# Designing a nanobody against competence protein ComFB

How can a binder cover a greasy helical surface while satisfying the charges around it? This site on ComFB, a competence protein from Desulfallaceae, poses that problem: alanine, valine, isoleucine and methionine lie close to aspartate, lysine and arginine.

Target sequence: MKIVNYTELAVKNILNELFENFSAKPNYCDCQLCKSRAAAMALNDLRPRYVTSDAELMAAKASFQSPSENAALVAIVMDAIRKVLNEPKHNFKPLTLE

Starting nanobody: QVQLQESGGGLVQAGGSLRLSCAASGTTLSNVYVGWYRQAPGKQREWVAGIYIEGITQYADFVKGRFTISRDNAKNTVFLQMNSLKPEDTAVYYCNRFDKELRELAEPWGKGTQVTVSS

The predicted pose of the binder on its target:
Amino acid sequence: MKIVNYTELAVKNILNELFENFSAKPNYCDCQLCKSRAAAMALNDLRPRYVTSDAELMAAKASFQSPSENAALVAIVMDAIRKVLNEPKHNFKPLTLE
Amino acid sequence: QVQLQESGGGLVQAGGSLRLSCAASGTTLSNVYVGWYRQAPGKQREWVAGIYIEGITQYADFVKGRFTISRDNAKNTVFLQMNSLKPEDTAVYYCNRFDKELRELAEPWGKGTQVTVSS
Repeated sequence: MKIVNYTELAVKNILNELFENFSAKPNYCDCQLCKSRAAAMALNDLRPRYVTSDAELMAAKASFQSPSENAALVAIVMDAIRKVLNEPKHNFKPLTLE
Repeated sequence: QVQLQESGGGLVQAGGSLRLSCAASGTTLSNVYVGWYRQAPGKQREWVAGIYIEGITQYADFVKGRFTISRDNAKNTVFLQMNSLKPEDTAVYYCNRFDKELRELAEPWGKGTQVTVSS
């Protein structure tokens, strides 16, 4: 059984670029943990979009070009990055579950 | 009641400048994402620029440094300074804010402000 959350793909696609908007901040960090924490936090605040076919995937991609869905994606990801950078946890161990 | 009012549009010749305003009542804009969008006749509404917390701004590729979004917290207003205007910038311009509770842009959209750029 294969399902894909398109919202997760959308976040991953823009995460690095949106992170760079914070690069001049004194608390900036782009390590893998900070990026993973920001992505996880953003995904927990976004509506999931599960799909099971290429046709549904293309429809989901097209819907994220709408003003409302695009605004939610960008705003929530940027807010998550800000929160992560304001409360760094670099010395926390990452997930070890497989 | 949260309301956003767009203003500052008008008729301008190509190469000219306009400054659009997005004034809010019933909410503050200081710590919320605000975006400018535009819609030309027969086209879908498209994102132009956004301003976020921490003074971070983002722009669509077609802006190419011609527009600047800014926020004045004392006036509870977001601005879009539009320079080097082209005829293809002709559209109704809208602002909207992200509603964190709904996890989407607020509804309904405002009336917008018409920008017309003559060649």

Numbering runs sequentially along each chain, without an antibody scheme. All structures and binding outcomes here are computational estimates, and none has been measured. Each variant makes one substitution in the reference, the best design so far.

## L102R

Binder Leu102, in CDR3, has no steady contact with the target. Does L102R give ComFB a stronger partner than the starting design?

Prediction: No, an equivalent one. Arginine makes no lasting contact either, which probably explains why the added charge matters little. The reference stands.

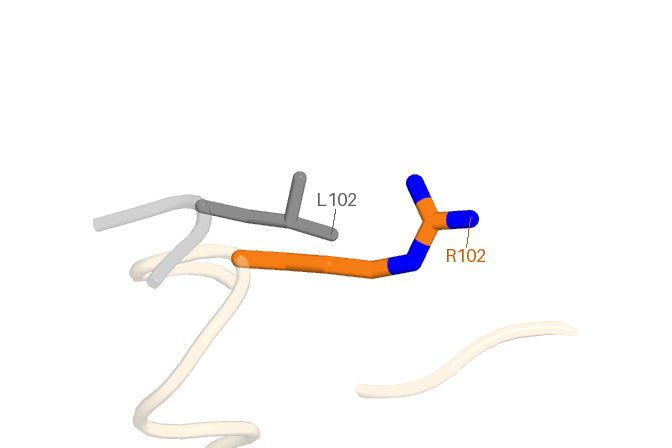
L102R, with no target residue near enough to draw; close-ups show the old side chain in gray, the new in orange and target residues in blue. These views use one predicted model apiece and draw its polar contacts as dashes; a bond that most other predictions lack is treated as absent in the text.

## E104K

Binder Glu104, in CDR3, only grazes target Ser68. True or false: E104K weakens predicted binding.

Prediction: True, and the reference stays. The variant cannot be placed reliably on the target. So faint an original contact does not explain the loss, though reversing the charge might disturb the loop.

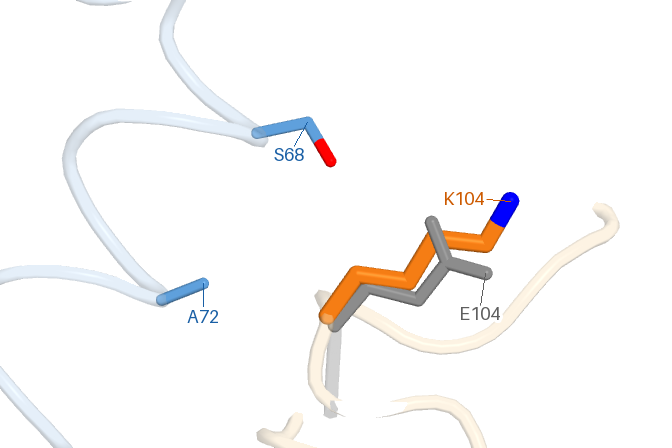
E104K beside target Ser68 and Ala72.

## K100F

Binder Lys100, in CDR3, forms a salt bridge with target Asp79 but sits near the like charge of Lys83. Is modelled binding tighter, looser or the same with K100F?

Prediction: Tighter, so K100F enters the reference. Phenylalanine lies against target Ala75, Ile76 and Asp79, while binder Tyr33 gains contact with target Val74. Covering nonpolar surface and removing the repulsion apparently outweigh the lost salt bridge.

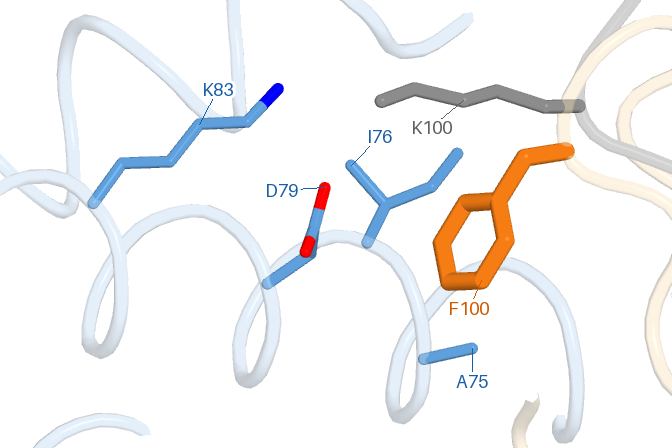
K100F with target Ala75, Ile76, Asp79 and Lys83.

## Y33S

Binder Tyr33, in CDR1, rests on target Val74 and Ala75. Is Y33S likely to hurt the interaction?

Prediction: Yes, and it is dropped. Serine makes no steady contact. Binder Tyr52 takes up Val74 and Ala75 but loses Asp79, and binder Glu54 loses its backbone hydrogen bond to Lys25. A small polar side chain probably covers this nonpolar patch poorly.

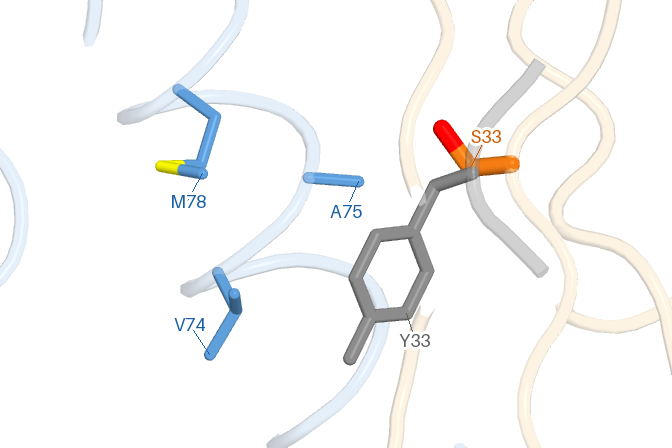
Y33S with target Val74, Ala75 and Met78.

## F100M

Binder Phe100 covers target Ala75, Ile76 and Asp79. Should F100M make a better or a worse binder?

Prediction: Neither, so phenylalanine stays. Methionine keeps only the Asp79 contact, and binder Arg103 loses its hydrogen bond to the target Asp45 backbone. That these losses cost so little suggests that shedding lysine's charge may matter more than gaining a ring.

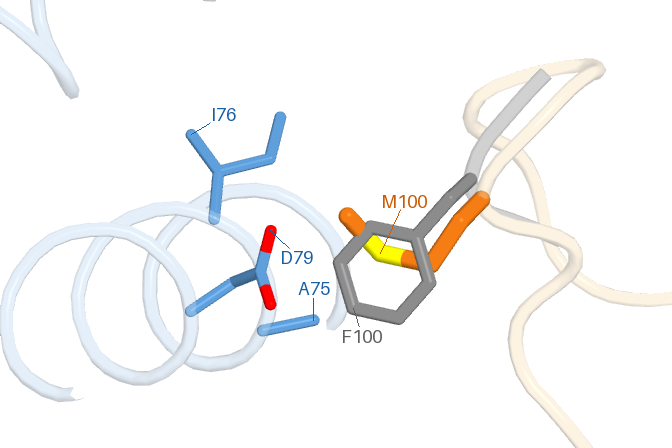
F100M with target Ala75, Ile76 and Asp79.

## E54Q

Binder Glu54, in CDR2, engages target Lys25 through a salt bridge and a backbone hydrogen bond. Is E54Q expected to give the target a stronger partner?

Prediction: No, a weaker one, and Glu54 remains. No dependable binding arrangement emerges. Glutamine has nearly the same shape but no charge, so the missing attraction to Lys25 is the likely cause.

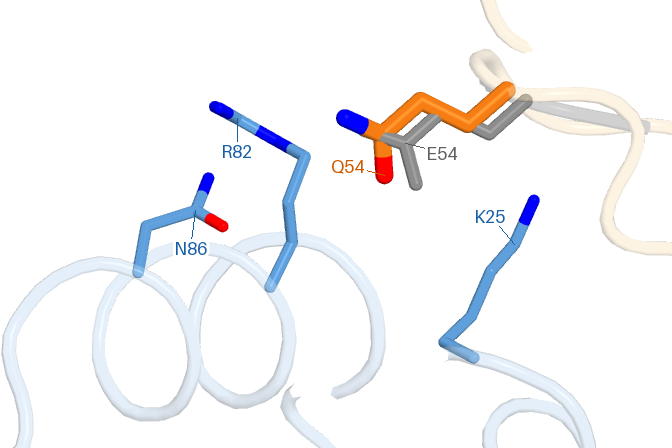
E54Q with target Lys25, Arg82 and Asn86.

## F100L

The reference still sets binder Phe100 against target Ala75, Ile76 and Asp79. True or false: F100L makes a weaker binder in the model.

Prediction: False; binding hardly shifts, and the reference is unchanged. Leucine reaches the same residues. Together with methionine, it suggests that a sizeable nonpolar side chain suffices here, aromatic or not.

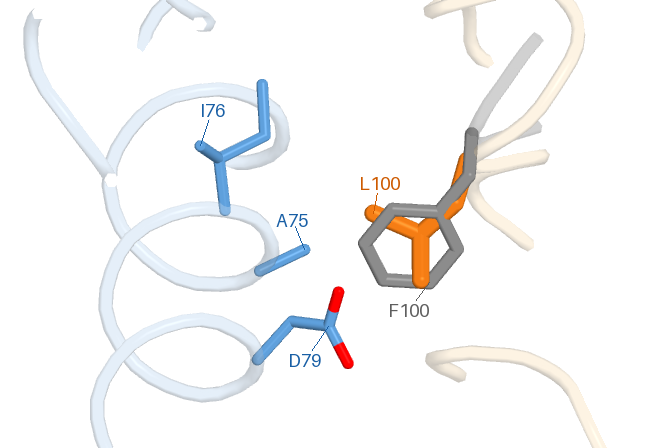
F100L with target Ala75, Ile76 and Asp79.

## L105I

Binder Leu105, in CDR3, nestles against target Pro67, Ser68 and Ala71. What is the verdict on L105I: tighter, looser or the same?

Prediction: Looser, so leucine is kept. Isoleucine touches the same residues, but binder framework residue Trp109 loses target Pro67. Branching closer to the backbone may alter the local fit enough to shift that neighbour.

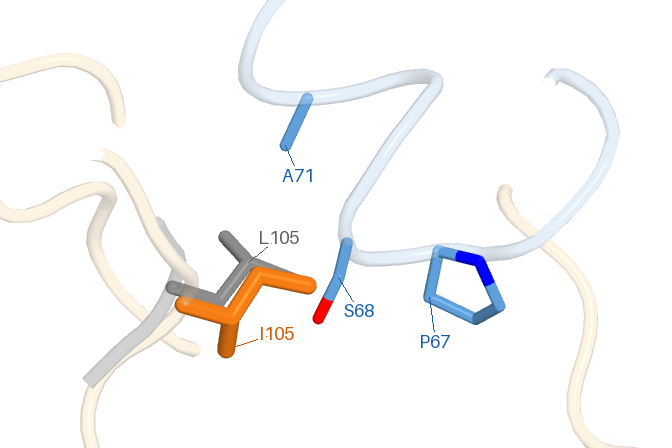
L105I with target Pro67, Ser68 and Ala71.

## F98Y

Binder Phe98, in CDR3, lies across target Ala71, Ala72, Ala75 and Ile76. Would F98Y be expected to harm the interaction?

Prediction: Yes, and it is set aside. Tyrosine keeps the alanines but loses Ile76, and binder Glu54's backbone hydrogen bond to Lys25 disappears. The added hydroxyl probably fits poorly on this nonpolar surface, where it finds no hydrogen-bond partner.

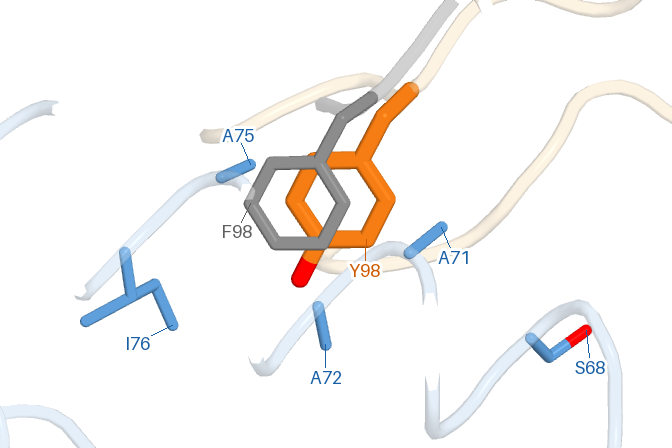
F98Y with target Ser68, Ala71, Ala72, Ala75 and Ile76.

## E54T

Binder Glu54 retains its salt bridge and backbone hydrogen bond with target Lys25. Does E54T yield a better or a worse predicted binder?

Prediction: A far worse one, and Glu54 stays. How this variant would sit on the target is uncertain. Threonine gives up reach as well as charge, which may explain why it costs more than glutamine.

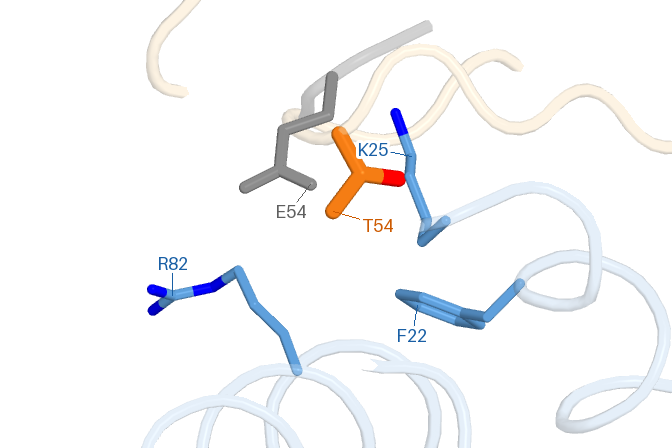
E54T, laid onto the earlier design's pose, with target Phe22, Lys25 and Arg82.

## Y33L

Binder Tyr33 covers target Val74 and Ala75. Does Y33L offer a stronger modelled partner than the reference?

Prediction: No, a comparable one, so it is not adopted. Leucine touches only Ala75, and binder Phe98 and Phe100 both lose Ile76. Unlike serine, leucine preserves a nonpolar contact with Ala75, which may be enough.

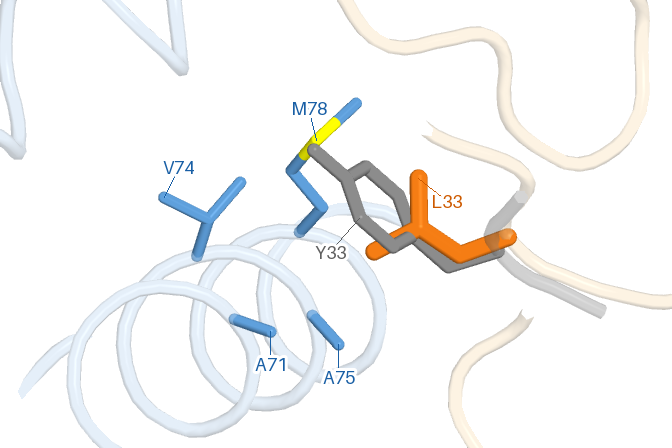
Y33L with target Ala71, Val74, Ala75 and Met78.

## Y52D

Binder Tyr52, in CDR2, leans on target Met78, Asp79 and Arg82, hydrogen bonding to the latter pair. True or false: Y52D weakens computed binding.

Prediction: False; it stays about level, and Tyr52 remains. Aspartate keeps only Met78, and binder Glu54 loses its backbone hydrogen bond to Lys25. The contacts do not explain this tolerance, but tyrosine's hydrogen bonds appear dispensable.

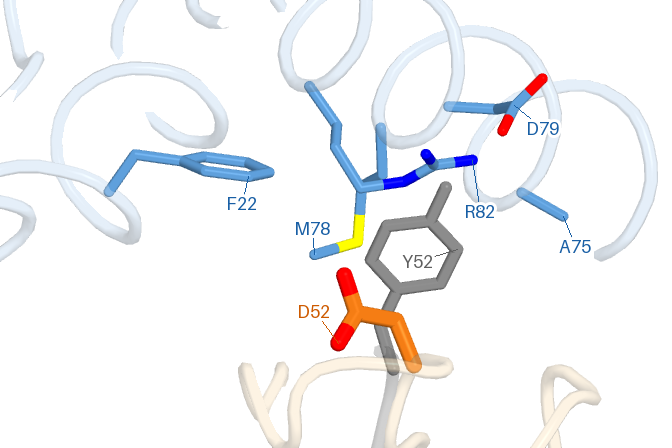
Y52D with target Phe22, Ala75, Met78, Asp79 and Arg82.

## R103S

Binder Arg103, in CDR3, forms a salt bridge with target Asp45, hydrogen bonds to its backbone and touches Ile76. Tighter, looser or the same with R103S?

Prediction: Much looser, so arginine is retained. The model gives no trustworthy placement. Serine lacks both the length and the positive charge to engage Asp45 in this way, so an anchor is probably lost.

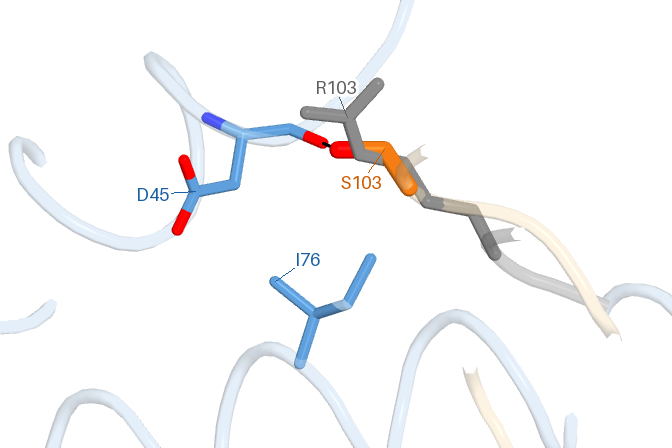
R103S with target Asp45 and Ile76.

## I56S

Binder Ile56, in CDR2, sits among target Asn21, Phe22, Lys25 and Met78. Is I56S likely to damage the interaction?

Prediction: Yes, severely, and the reference holds. The binder's position on the target becomes unclear. Isoleucine seems to fill a partly greasy space between target helices that serine is too small and polar to occupy.

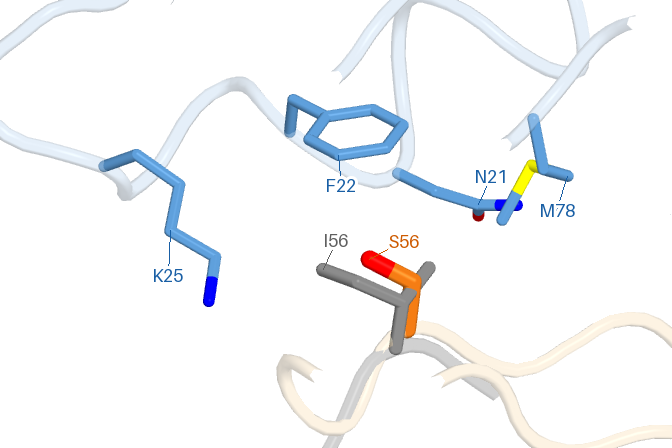
I56S with target Asn21, Phe22, Lys25 and Met78.

## Q58H

In the reference, binder Gln58, in CDR2, touches target Leu18. Should Q58H improve or worsen the binder?

Prediction: It improves it, and joins K100F in the reference. Histidine contacts target Glu17, Leu18, Val74 and Met78 and hydrogen bonds to Asn21, although binder Phe100 loses Ile76. A flat ring with polar nitrogens plausibly suits this mixed surface, covering nonpolar side chains while pairing with an amide.

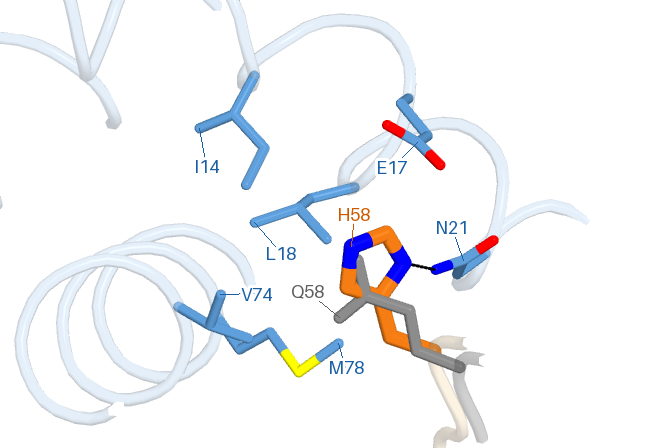
Q58H with target Ile14, Glu17, Leu18, Asn21, Val74 and Met78.

## Y33P

The reference, now carrying K100F and Q58H, has binder Tyr33 on target Val74 and Ala75. Does Y33P give a stronger predicted partner?

Prediction: Yes, and it becomes the reference. Proline keeps Ala75. Binder Tyr52 gains Val74 and Ala75 while losing Phe22 and its hydrogen bond to Asp79; binder Ile53 gains Arg82, and binder Trp47 loses Asn70. Tyr52 makes similar gains with serine, so they cannot alone explain the benefit. Proline may succeed by retaining nonpolar contact while stiffening the loop.

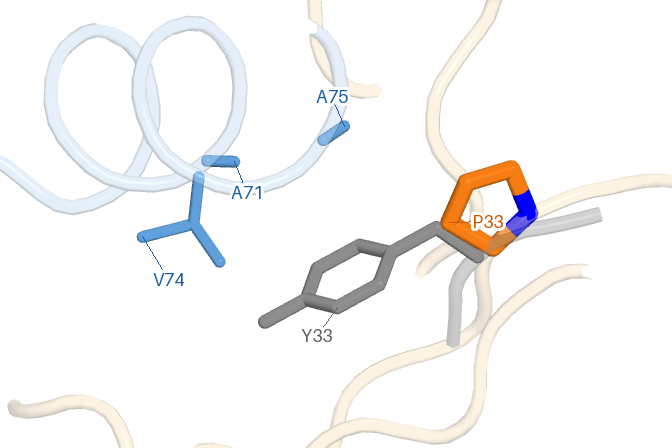
Y33P with target Ala71, Val74 and Ala75.

## The resulting design

The best design combines K100F, Q58H and Y33P. It is predicted to bind far better than the starting nanobody, with a confidently modelled interface.

Final sequence: QVQLQESGGGLVQAGGSLRLSCAASGTTLSNVPVGWYRQAPGKQREWVAGIYIEGITHYADFVKGRFTISRDNAKNTVFLQMNSLKPEDTAVYYCNRFDFELRELAEPWGKGTQVTVSS

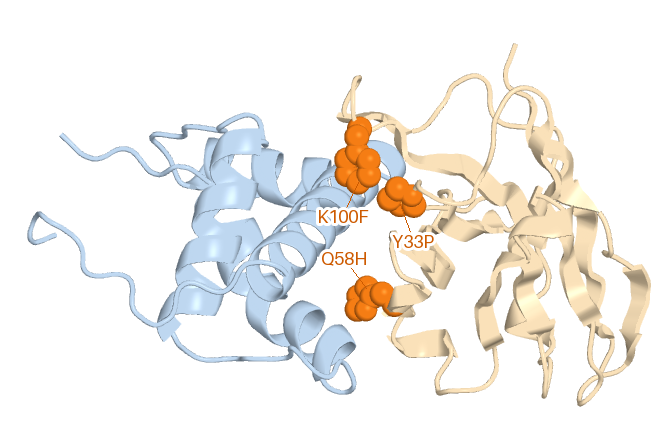
The final complex, with the target in pale blue, the binder in pale orange and side chains that differ from the start as orange spheres.

## What ComFB wants from a binder

The predictions favor nonpolar cover along the target surface from Pro67 to Met78. On the binder, that means phenylalanine at 98, leucine at 105 and a sizeable nonpolar residue at 100, where phenylalanine, leucine and methionine perform alike. Position 33 does best with compact proline against target Ala75. Binder Ile56 fills the space by target Phe22 and Met78, while His58 combines contact with Leu18 and a hydrogen bond to Asn21.

They also favor long, complementary charged side chains at the edges. Binder Arg103 pairs with target Asp45, and binder Glu54 pairs with Lys25 and, in the final model, Arg82. Binder positions 52 and 102 tolerate the substitutions tried.

The changes to avoid, by these predictions, are removing either anchoring charge, placing serine at 33 or 56, restoring lysine at 100 and reversing the charge at 104. Even tyrosine at 98 or isoleucine at 105 is computed to weaken binding, so close chemical resemblance does not guarantee a fit.